Interviewer: The target is a spore coat protein U domain-containing protein from unclassified Candidatus Omnitrophota.

Target sequence: MATLVVGMTTGAMLHPSPAFALEERIQDLSASVEVAAVFQCTLDNPHLAFGSVTPGQPATLGGGRFFNELRCRSNAGRPWYLKAHLLGLRHLDTNRPLKADSLTWRVVDFTGAAEPAGGRQDAKPFDDDPVLVYASQGADEKGREVILRFQYTLTTPEDAPAGTYVGEVIFTMAETP

Starting minibinder: MLSEEEKIERARERARELLEKAEEALKRGEIQVYDFIFVNFDEEGRLLPELKEAIYEEFYKKRRRR

The predicted pose of the binder on its target:
């Protein structure tokens, strides 16, 4: 036998009279919830400071102990995609770029309903075009937060000019593939 | 060739250009998140902290408008 709560929600429904305190069976309390639309992507440590590196020798950021995390969330009920590309990484004085494949990335850990593109073991270079990092599945389209943890390794040509280089990895979250 | 002040100003101009691109992407329904890279191939990393701060002030201070 199902027991229902009183159908009217009032601040005084339990006090007025014992005759009204019989049953909680009649009414489901009507609960009205407005769910805010969510489409968001945030990065916890938005800088990759390699410091001084030796050209020709691979340098993993933080000696392999630095990771940053990208957190993506959508409750739109539609597929969404995360892509990444490298923009810049240019000598500050001359504006000459390092080759895009000087920087590699990999996903070392993740949460989500799908696996990241390229898996966890493979370091991948960036490309001139955006590359797929993650394609949402299932619960990822319904508000489940997807967290991706990245590791970066820089290997520059041995003949790279000395100086300071600045650039950006750009992550793009969109509903178009 | 460039003075330290000129390097910092170049970085600020870059950050402003990137902010404009991020705003344009948002108009298309795309969220762009930027991970800034700083590499120094010698031991003169004295400029890096100021460069980072200049970029962050231009990009993040102005990006969060509401």
């Amino acid at each position: 036998m199902a027991t229902l709560v009183v159908g009217m929600t009032t601040g005084a429904m339990l006090h007025p009279s014992p005759a009204f305190a019989l049953e909680e069976r009649i009414q489901d309390l009507s609960a009205s919830v407005e769910v805010a639309a969510v489409f968001q992507c945030t990065l916890d440590n938005p800088h990759l400071a390699f410091g001084s590196v030796t050209p020709g020798q691979p340098a993993t950021l933080g000696g392999g102990r630095f990771f940053n995390e990208l957190r993506c969330r959508s409750n739109a009920g539609r597929p969404w995609y995360l892509k990444a590309h490298l923009l810049g990484l240019r000598h500050l004085d001359t504006n000459r770029p390092l080759k895009a494949d000087s920087l590699t990335w990999r996903v070392v850990d993740f949460t989500g309903a799908a696996e990241p593109a390229g898996g966890r073991q493979d370091a991948k270079p960036f490309d001139d075009d955006p590359v797929l990092v993650y394609a949402s599945q299932g619960a990822d389209e319904k508000g489940r937060e997807v967290i991706l943890r990245f590791q970066y390794t820089l290997t520059t040509p041995e003949d790279a000019p000395a100086g300071t280089y600045v650039g950006e990895v750009i992550f793009t979250m969109a509903e178009t593939p | 060739m460039l003075s330290e002040e000129e390097k910092i100003e170049r970085a600020r101009e870059r950050a402003r250009e990137l902010l404009e691109k991020a705003e344009e992407a948002l108009k298309r329904g795309e969220i762009q998140v930027y991970d800034f890279i700083f590499v120094n191939f010698d031991e003169e990393g004295r400029l890096l902290p100021e460069l980072k701060e200049a970029i962050y002030e231009e990009f993040y201070k102005k990006r969060r408008r509401r």

Designer: All structures and binding changes here are computed predictions, not measurements.

Interviewer: Suppose the first trial swaps in I31L, I37F and Y60R. Would that be an upgrade for binding?

Designer: No, a predicted downgrade. On the binder's strand, Ile37 nestles among the target's Leu48, Phe50, Leu89 and Val169, while Phe37 keeps only Val169 and loses the backbone pairing with Gly167. The ring may be too bulky. But Leu31 also loses its pairing with target Met173, and Arg60 leaves target Pro46, so the blame cannot be divided.

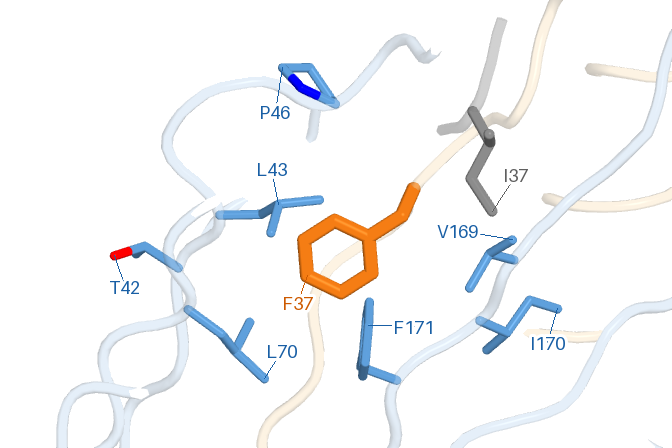
I37F near target Leu43, Pro46 and Val169, with the old side chain gray, the new one orange and target residues blue. In every panel, a dashed line is a polar contact in that particular model; the text counts only contacts that most of the models share.

Interviewer: Do R10E and I37P reduce the binder's affinity for the target?

Designer: Yes, predicted affinity falls sharply, and no reliable bound arrangement emerges. Binder Arg10 had hydrogen-bonded to the backbone of target Leu92. Proline lacks the amide hydrogen that Ile37 offers for strand pairing, which plausibly does much of the damage.

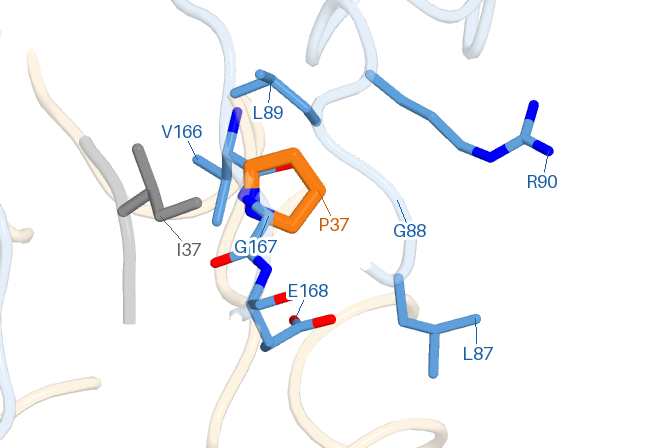
I37P overlaid on the baseline pose, near target Leu89, Gly167 and Glu168.

Interviewer: Verdict on V33A with F41V?

Designer: Detrimental, by prediction. Both binder positions keep their backbone bonds but cover less surface. Ala33 no longer reaches the target's Cys41, Leu43 and Leu70, and Val41 gives up its Val53, Thr156 and Ala160. Binder Lys7 also loses its salt bridge to target Asp93.

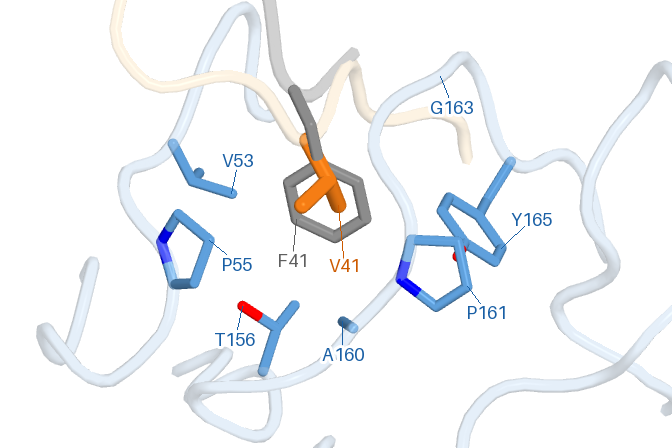
F41V beside target Val53, Pro55 and Tyr165.

Interviewer: Would Q32F with F36A be an upgrade?

Designer: No, a large predicted downgrade, with no trustworthy pose. In the baseline, binder Gln32 lies against target Ile170 and hydrogen-bonds to Thr172, while binder Phe36 rests on target Glu168. Phenylalanine cannot make that hydrogen bond, and alanine favors strands less, so either swap could be responsible.

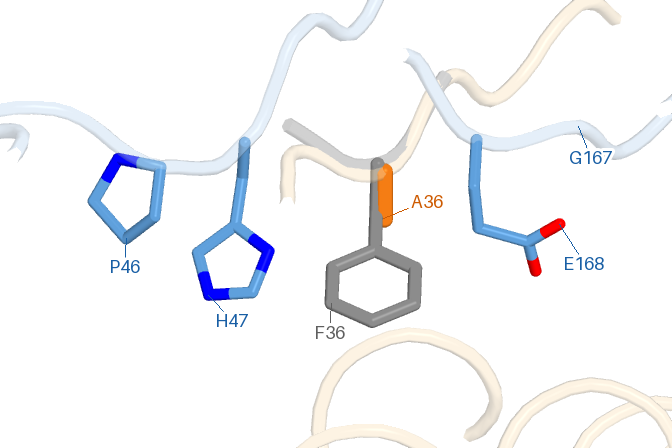
F36A near target Pro46, His47 and Glu168.

Interviewer: Do L2A and Q32A reduce affinity?

Designer: Yes, expected affinity drops steeply, again without a dependable pose. Binder Leu2 bonds to target Asp93 through its backbone, which alanine could also do. That makes me suspect the loss of Gln32's side chain from target Ile170 and Thr172, though it isn't isolated.

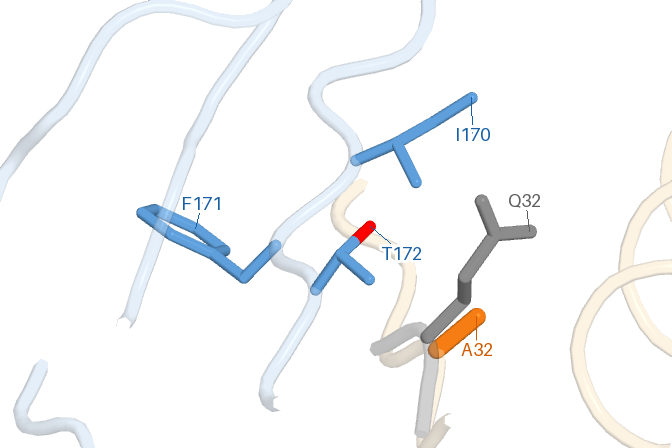
Q32A beside target Ile170, Phe171 and Thr172.

Interviewer: Verdict on V33I with F38Y?

Designer: Predicted to be beneficial, and this becomes the baseline. Binder Ile33 keeps valine's contacts with target Cys41, Leu43 and Leu70, perhaps filling that hydrophobic space better. Binder Tyr38 still rests on target His47 and now hydrogen-bonds to it. It also trades target Val166 for Ala49 and adds backbone pairing with Gly51.

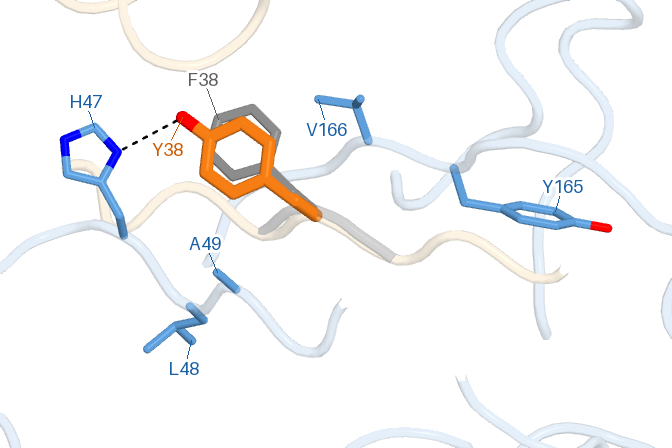
F38Y among target His47, Ala49 and Val166.

Interviewer: Suppose we swap in K7R and Y38A. An upgrade?

Designer: No, a major downgrade in the prediction. Binder Arg7 preserves lysine's contact with target Leu92 and salt bridge to Asp93. Ala38, however, loses the target's His47, Ala49 and Gly51, and binder Tyr60 comes off target Pro46. The missing ring is the likelier cause.

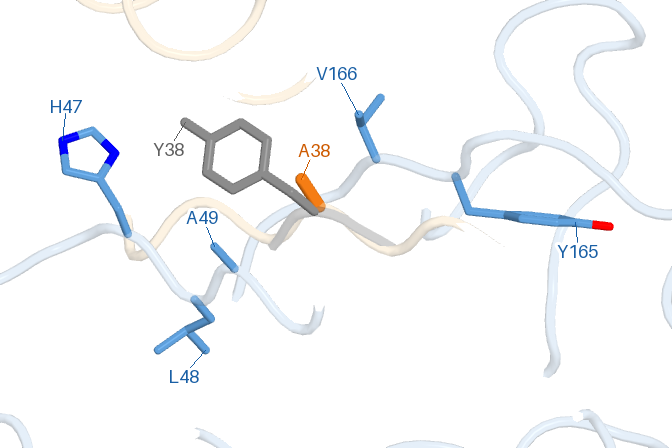
Y38A near target His47 and Ala49.

Interviewer: Do L18R and N40Y reduce affinity?

Designer: Yes, computed affinity falls a long way, and the binder finds no convincing placement. Leu18, on its first helix, had touched target Glu168, while its Asn40 paired with the target backbone from Gly51 to Val53. Tyrosine may crowd that spot, but without a pose this is conjecture.

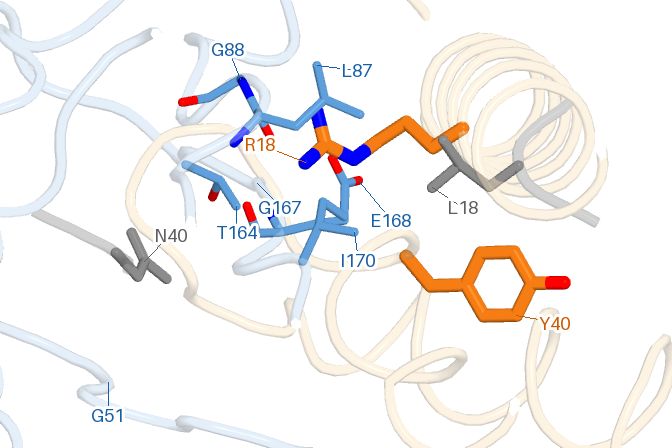
N40Y and L18R overlaid on the baseline pose, near target Gly51, Thr164 and Glu168.

Interviewer: Verdict on L18A with K21R?

Designer: Beneficial in the prediction, so both are carried forward. Binder Ala18 gives up leucine's contact with target Glu168. But where Lys21 had no lasting partner, Arg21 forms a salt bridge with Glu168 and lies against target Leu87. The smaller residue a helical turn away may leave room for arginine to reach.

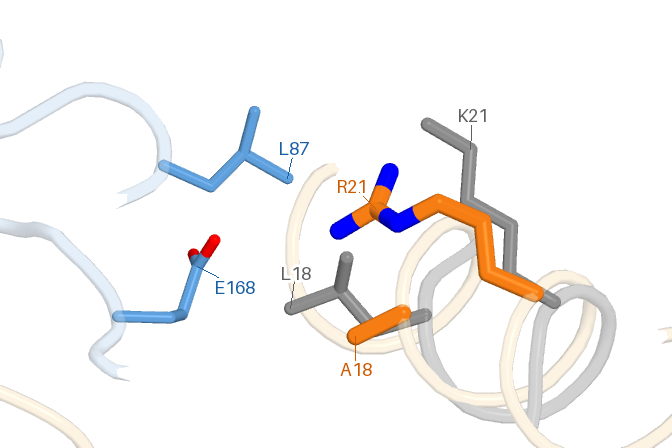
K21R and L18A by target Leu87 and Glu168.

Interviewer: Would R14I, D35V and F41V together be an upgrade?

Designer: Yes, a predicted upgrade, and the new baseline. Binder Arg14 had a salt bridge to target Glu168 but sat near the like-charged Arg90. Ile14 instead rests on the target's Val166 and Glu168. Binder Asp35 hydrogen-bonded to target Asn68 and Tyr152, yet was surrounded by Leu43, Pro46 and Leu48. Val35 keeps those nonpolar neighbors and adds Phe171, probably avoiding the cost of burying a charge.

Binder Val41 covers less than phenylalanine did, but the adjoining Asp42 and Glu43 gain backbone bonds with target Val53 and Thr164, respectively. F41V also appeared in an unfavorable pair, so it may simply be tolerated here.

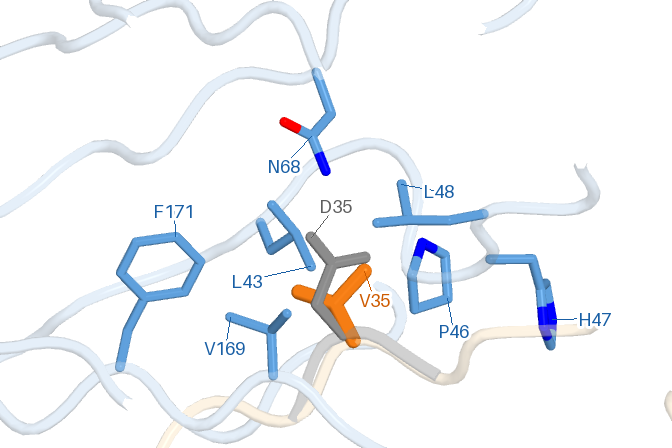
D35V among target Leu43, Pro46, Leu48 and Phe171.

Interviewer: Do L2W and N40T reduce affinity?

Designer: Yes, modelled affinity decreases. Binder Trp2 makes the same contacts with target Asp93 as leucine. Thr40 keeps the backbone pairing and the hydrogen bond to target Thr164, but fits less closely against Gly51. Binder Glu43 also loses its bonds to Thr164, suggesting that this end of the strand is easily disturbed.

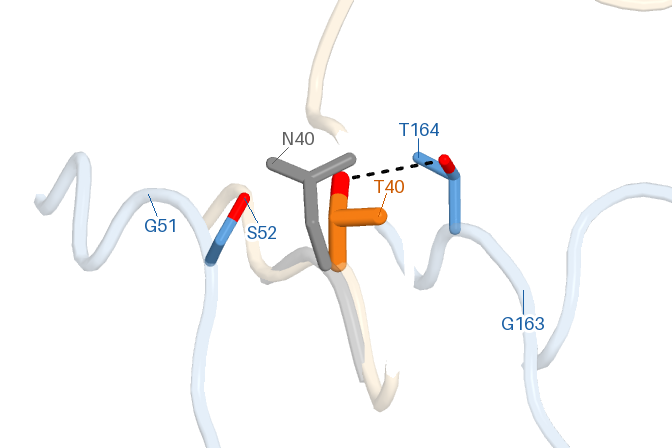
N40T near target Gly51, Ser52 and Thr164.

Interviewer: Verdict on I33Q with N40D?

Designer: Predicted to be very detrimental. The binder shifts, and its strand pairs out of register. Gln33 bonds to target Met173 instead of Phe171, and Asp40 to target Leu48 and Phe50 instead of Gly51 and Val53. Binder Arg21 also loses its salt bridge to target Glu168. Either the polar glutamine or the new charge could be responsible.

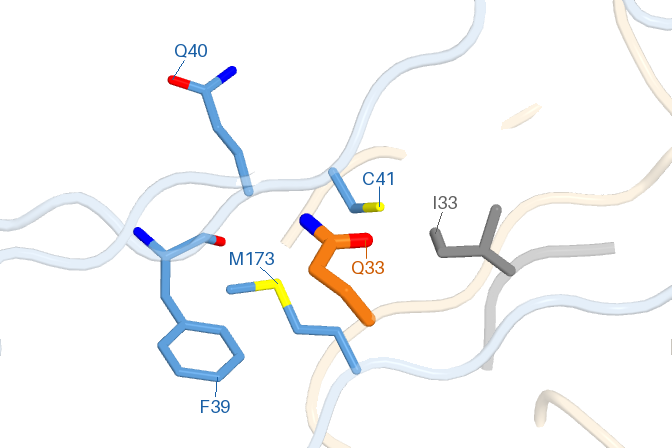
I33Q by target Phe39, Gln40 and Met173, with the old binder overlaid on the new pose.

Interviewer: Suppose we swap in Y34H, I37P and E43G. An upgrade?

Designer: No, a steep predicted downgrade. Binder Tyr34 lay against target Glu168 and Ile170, whereas His34 pairs further along, with Tyr165 and Gly167. Pro37 moves toward target Leu43 and Pro46 without backbone pairing, and Gly43 loses glutamate's hold on target Thr164. The strand appears to have slipped, plausibly because of the proline.

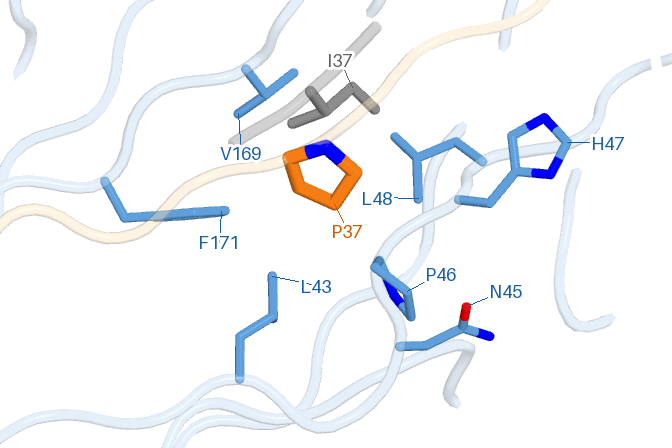
I37P near target Leu43, Pro46 and Leu48, with the old binder overlaid on the new pose.

Interviewer: Do I33Q, K52E and Y56D reduce affinity?

Designer: No, predicted affinity seems steady, and the baseline stays. This time binder Gln33 remains against target Cys41, Leu43 and Leu70, adding a hydrogen bond to the Cys41 backbone. On the binder's second helix, Glu52 touches target His47 as lysine did, and Asp56 hydrogen-bonds to it where tyrosine had no stable contact. So glutamine can fit at 33, though the other swaps might mask a cost.

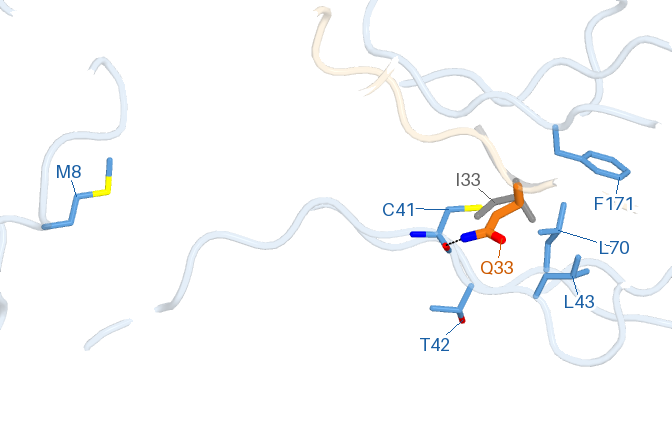
I33Q among target Cys41, Leu43, Leu70 and Phe171.

Interviewer: Verdict on I37P with N40D?

Designer: Strongly detrimental, as predicted, with no credible bound pose. Binder Ile37 had paired with target Gly167, and Asn40 with target Gly51 and Val53. Proline probably interrupts that pairing, while aspartate brings a negative charge close to the binder's own Asp42 and Glu43.

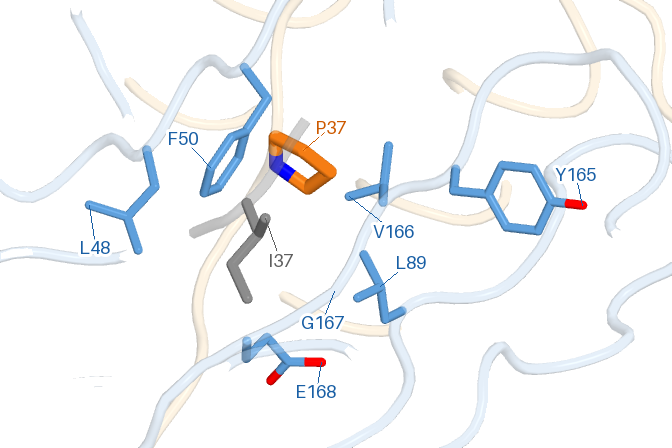
I37P overlaid on the baseline pose, near target Leu48, Phe50 and Gly167.

Interviewer: Would D42S, R63M and R66L be an upgrade?

Designer: No, an expected downgrade. Binder Ser42 keeps the backbone pairing with target Val53 but trades Pro55 for Ala162. Neither arginine had a lasting contact; Met63 now touches target Leu4, and Leu66 remains free. Elsewhere, small gains and losses are mixed, so the contacts don't clearly explain the decline.

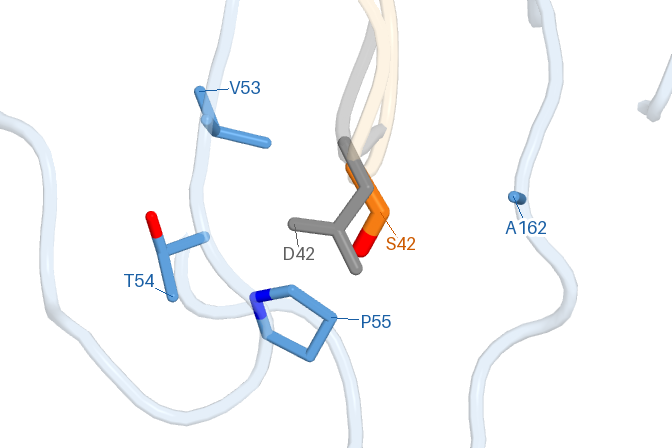
D42S near target Val53, Pro55 and Ala162.

Interviewer: Do I33Q and I37P reduce affinity?

Designer: Yes, predicted affinity drops heavily and the pose moves. Binder Gln33 pairs with target Met173 instead of Phe171, and Pro37 with Val169 instead of Gly167. Binder Arg21 again loses target Glu168. Since Gln33 can stay in register in other company, proline is the stronger suspect.

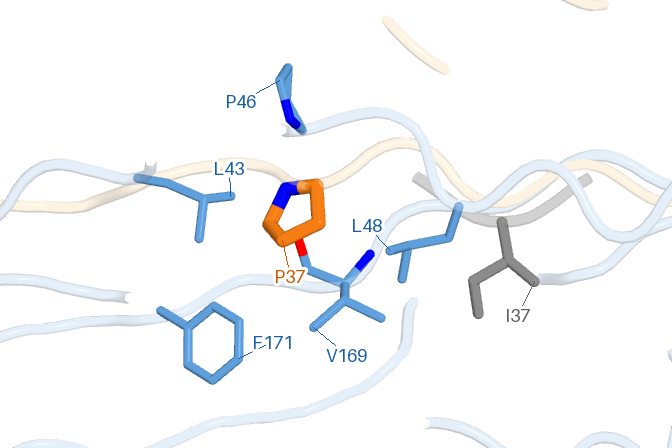
I37P by target Leu43, Leu48 and Val169, with the old binder overlaid on the new pose.

Interviewer: Which design comes out best?

Designer: The one carrying R14I, L18A, K21R, V33I, D35V, F38Y and F41V. It is predicted to bind far better than the start, with a confidently modelled interface.

Its sequence is: MLSEEEKIERAREIAREALERAEEALKRGEIQIYVFIYVNVDEEGRLLPELKEAIYEEFYKKRRRR

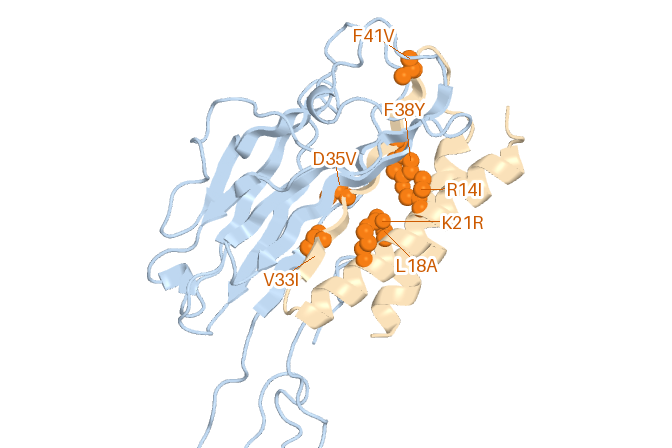
The final complex, with the target pale blue, the binder pale orange and side chains that differ from the start as orange spheres.

Interviewer: What does this target want from a binder?

Designer: The predictions favor an unbroken strand, binder residues 31 to 41, that pairs with the target's Gly163 to Met173 on one side and Pro46 to Val53 on the other. They favor branched hydrophobic side chains at binder positions 31, 33, 35, 37 and 39, and an aromatic at 38, with tyrosine able to hydrogen-bond to target His47. They also favor keeping the binder's Gln32, Phe36 and Asn40, along with Asp42 and Glu43 in the following loop.

On the binder's first helix, the preferred combination is a positive charge at 7 for target Asp93, isoleucine at 14 against target Val166, alanine at 18, and arginine at 21 for target Glu168.

Because swaps always came in groups, individual preferences are inferences. Still, the predictions argue against proline or phenylalanine at 37, trimming 32, 33, 36 or 38 to alanine, and replacing Asn40 with tyrosine, aspartate or threonine. Above all, they favor side chains that keep the strand in register.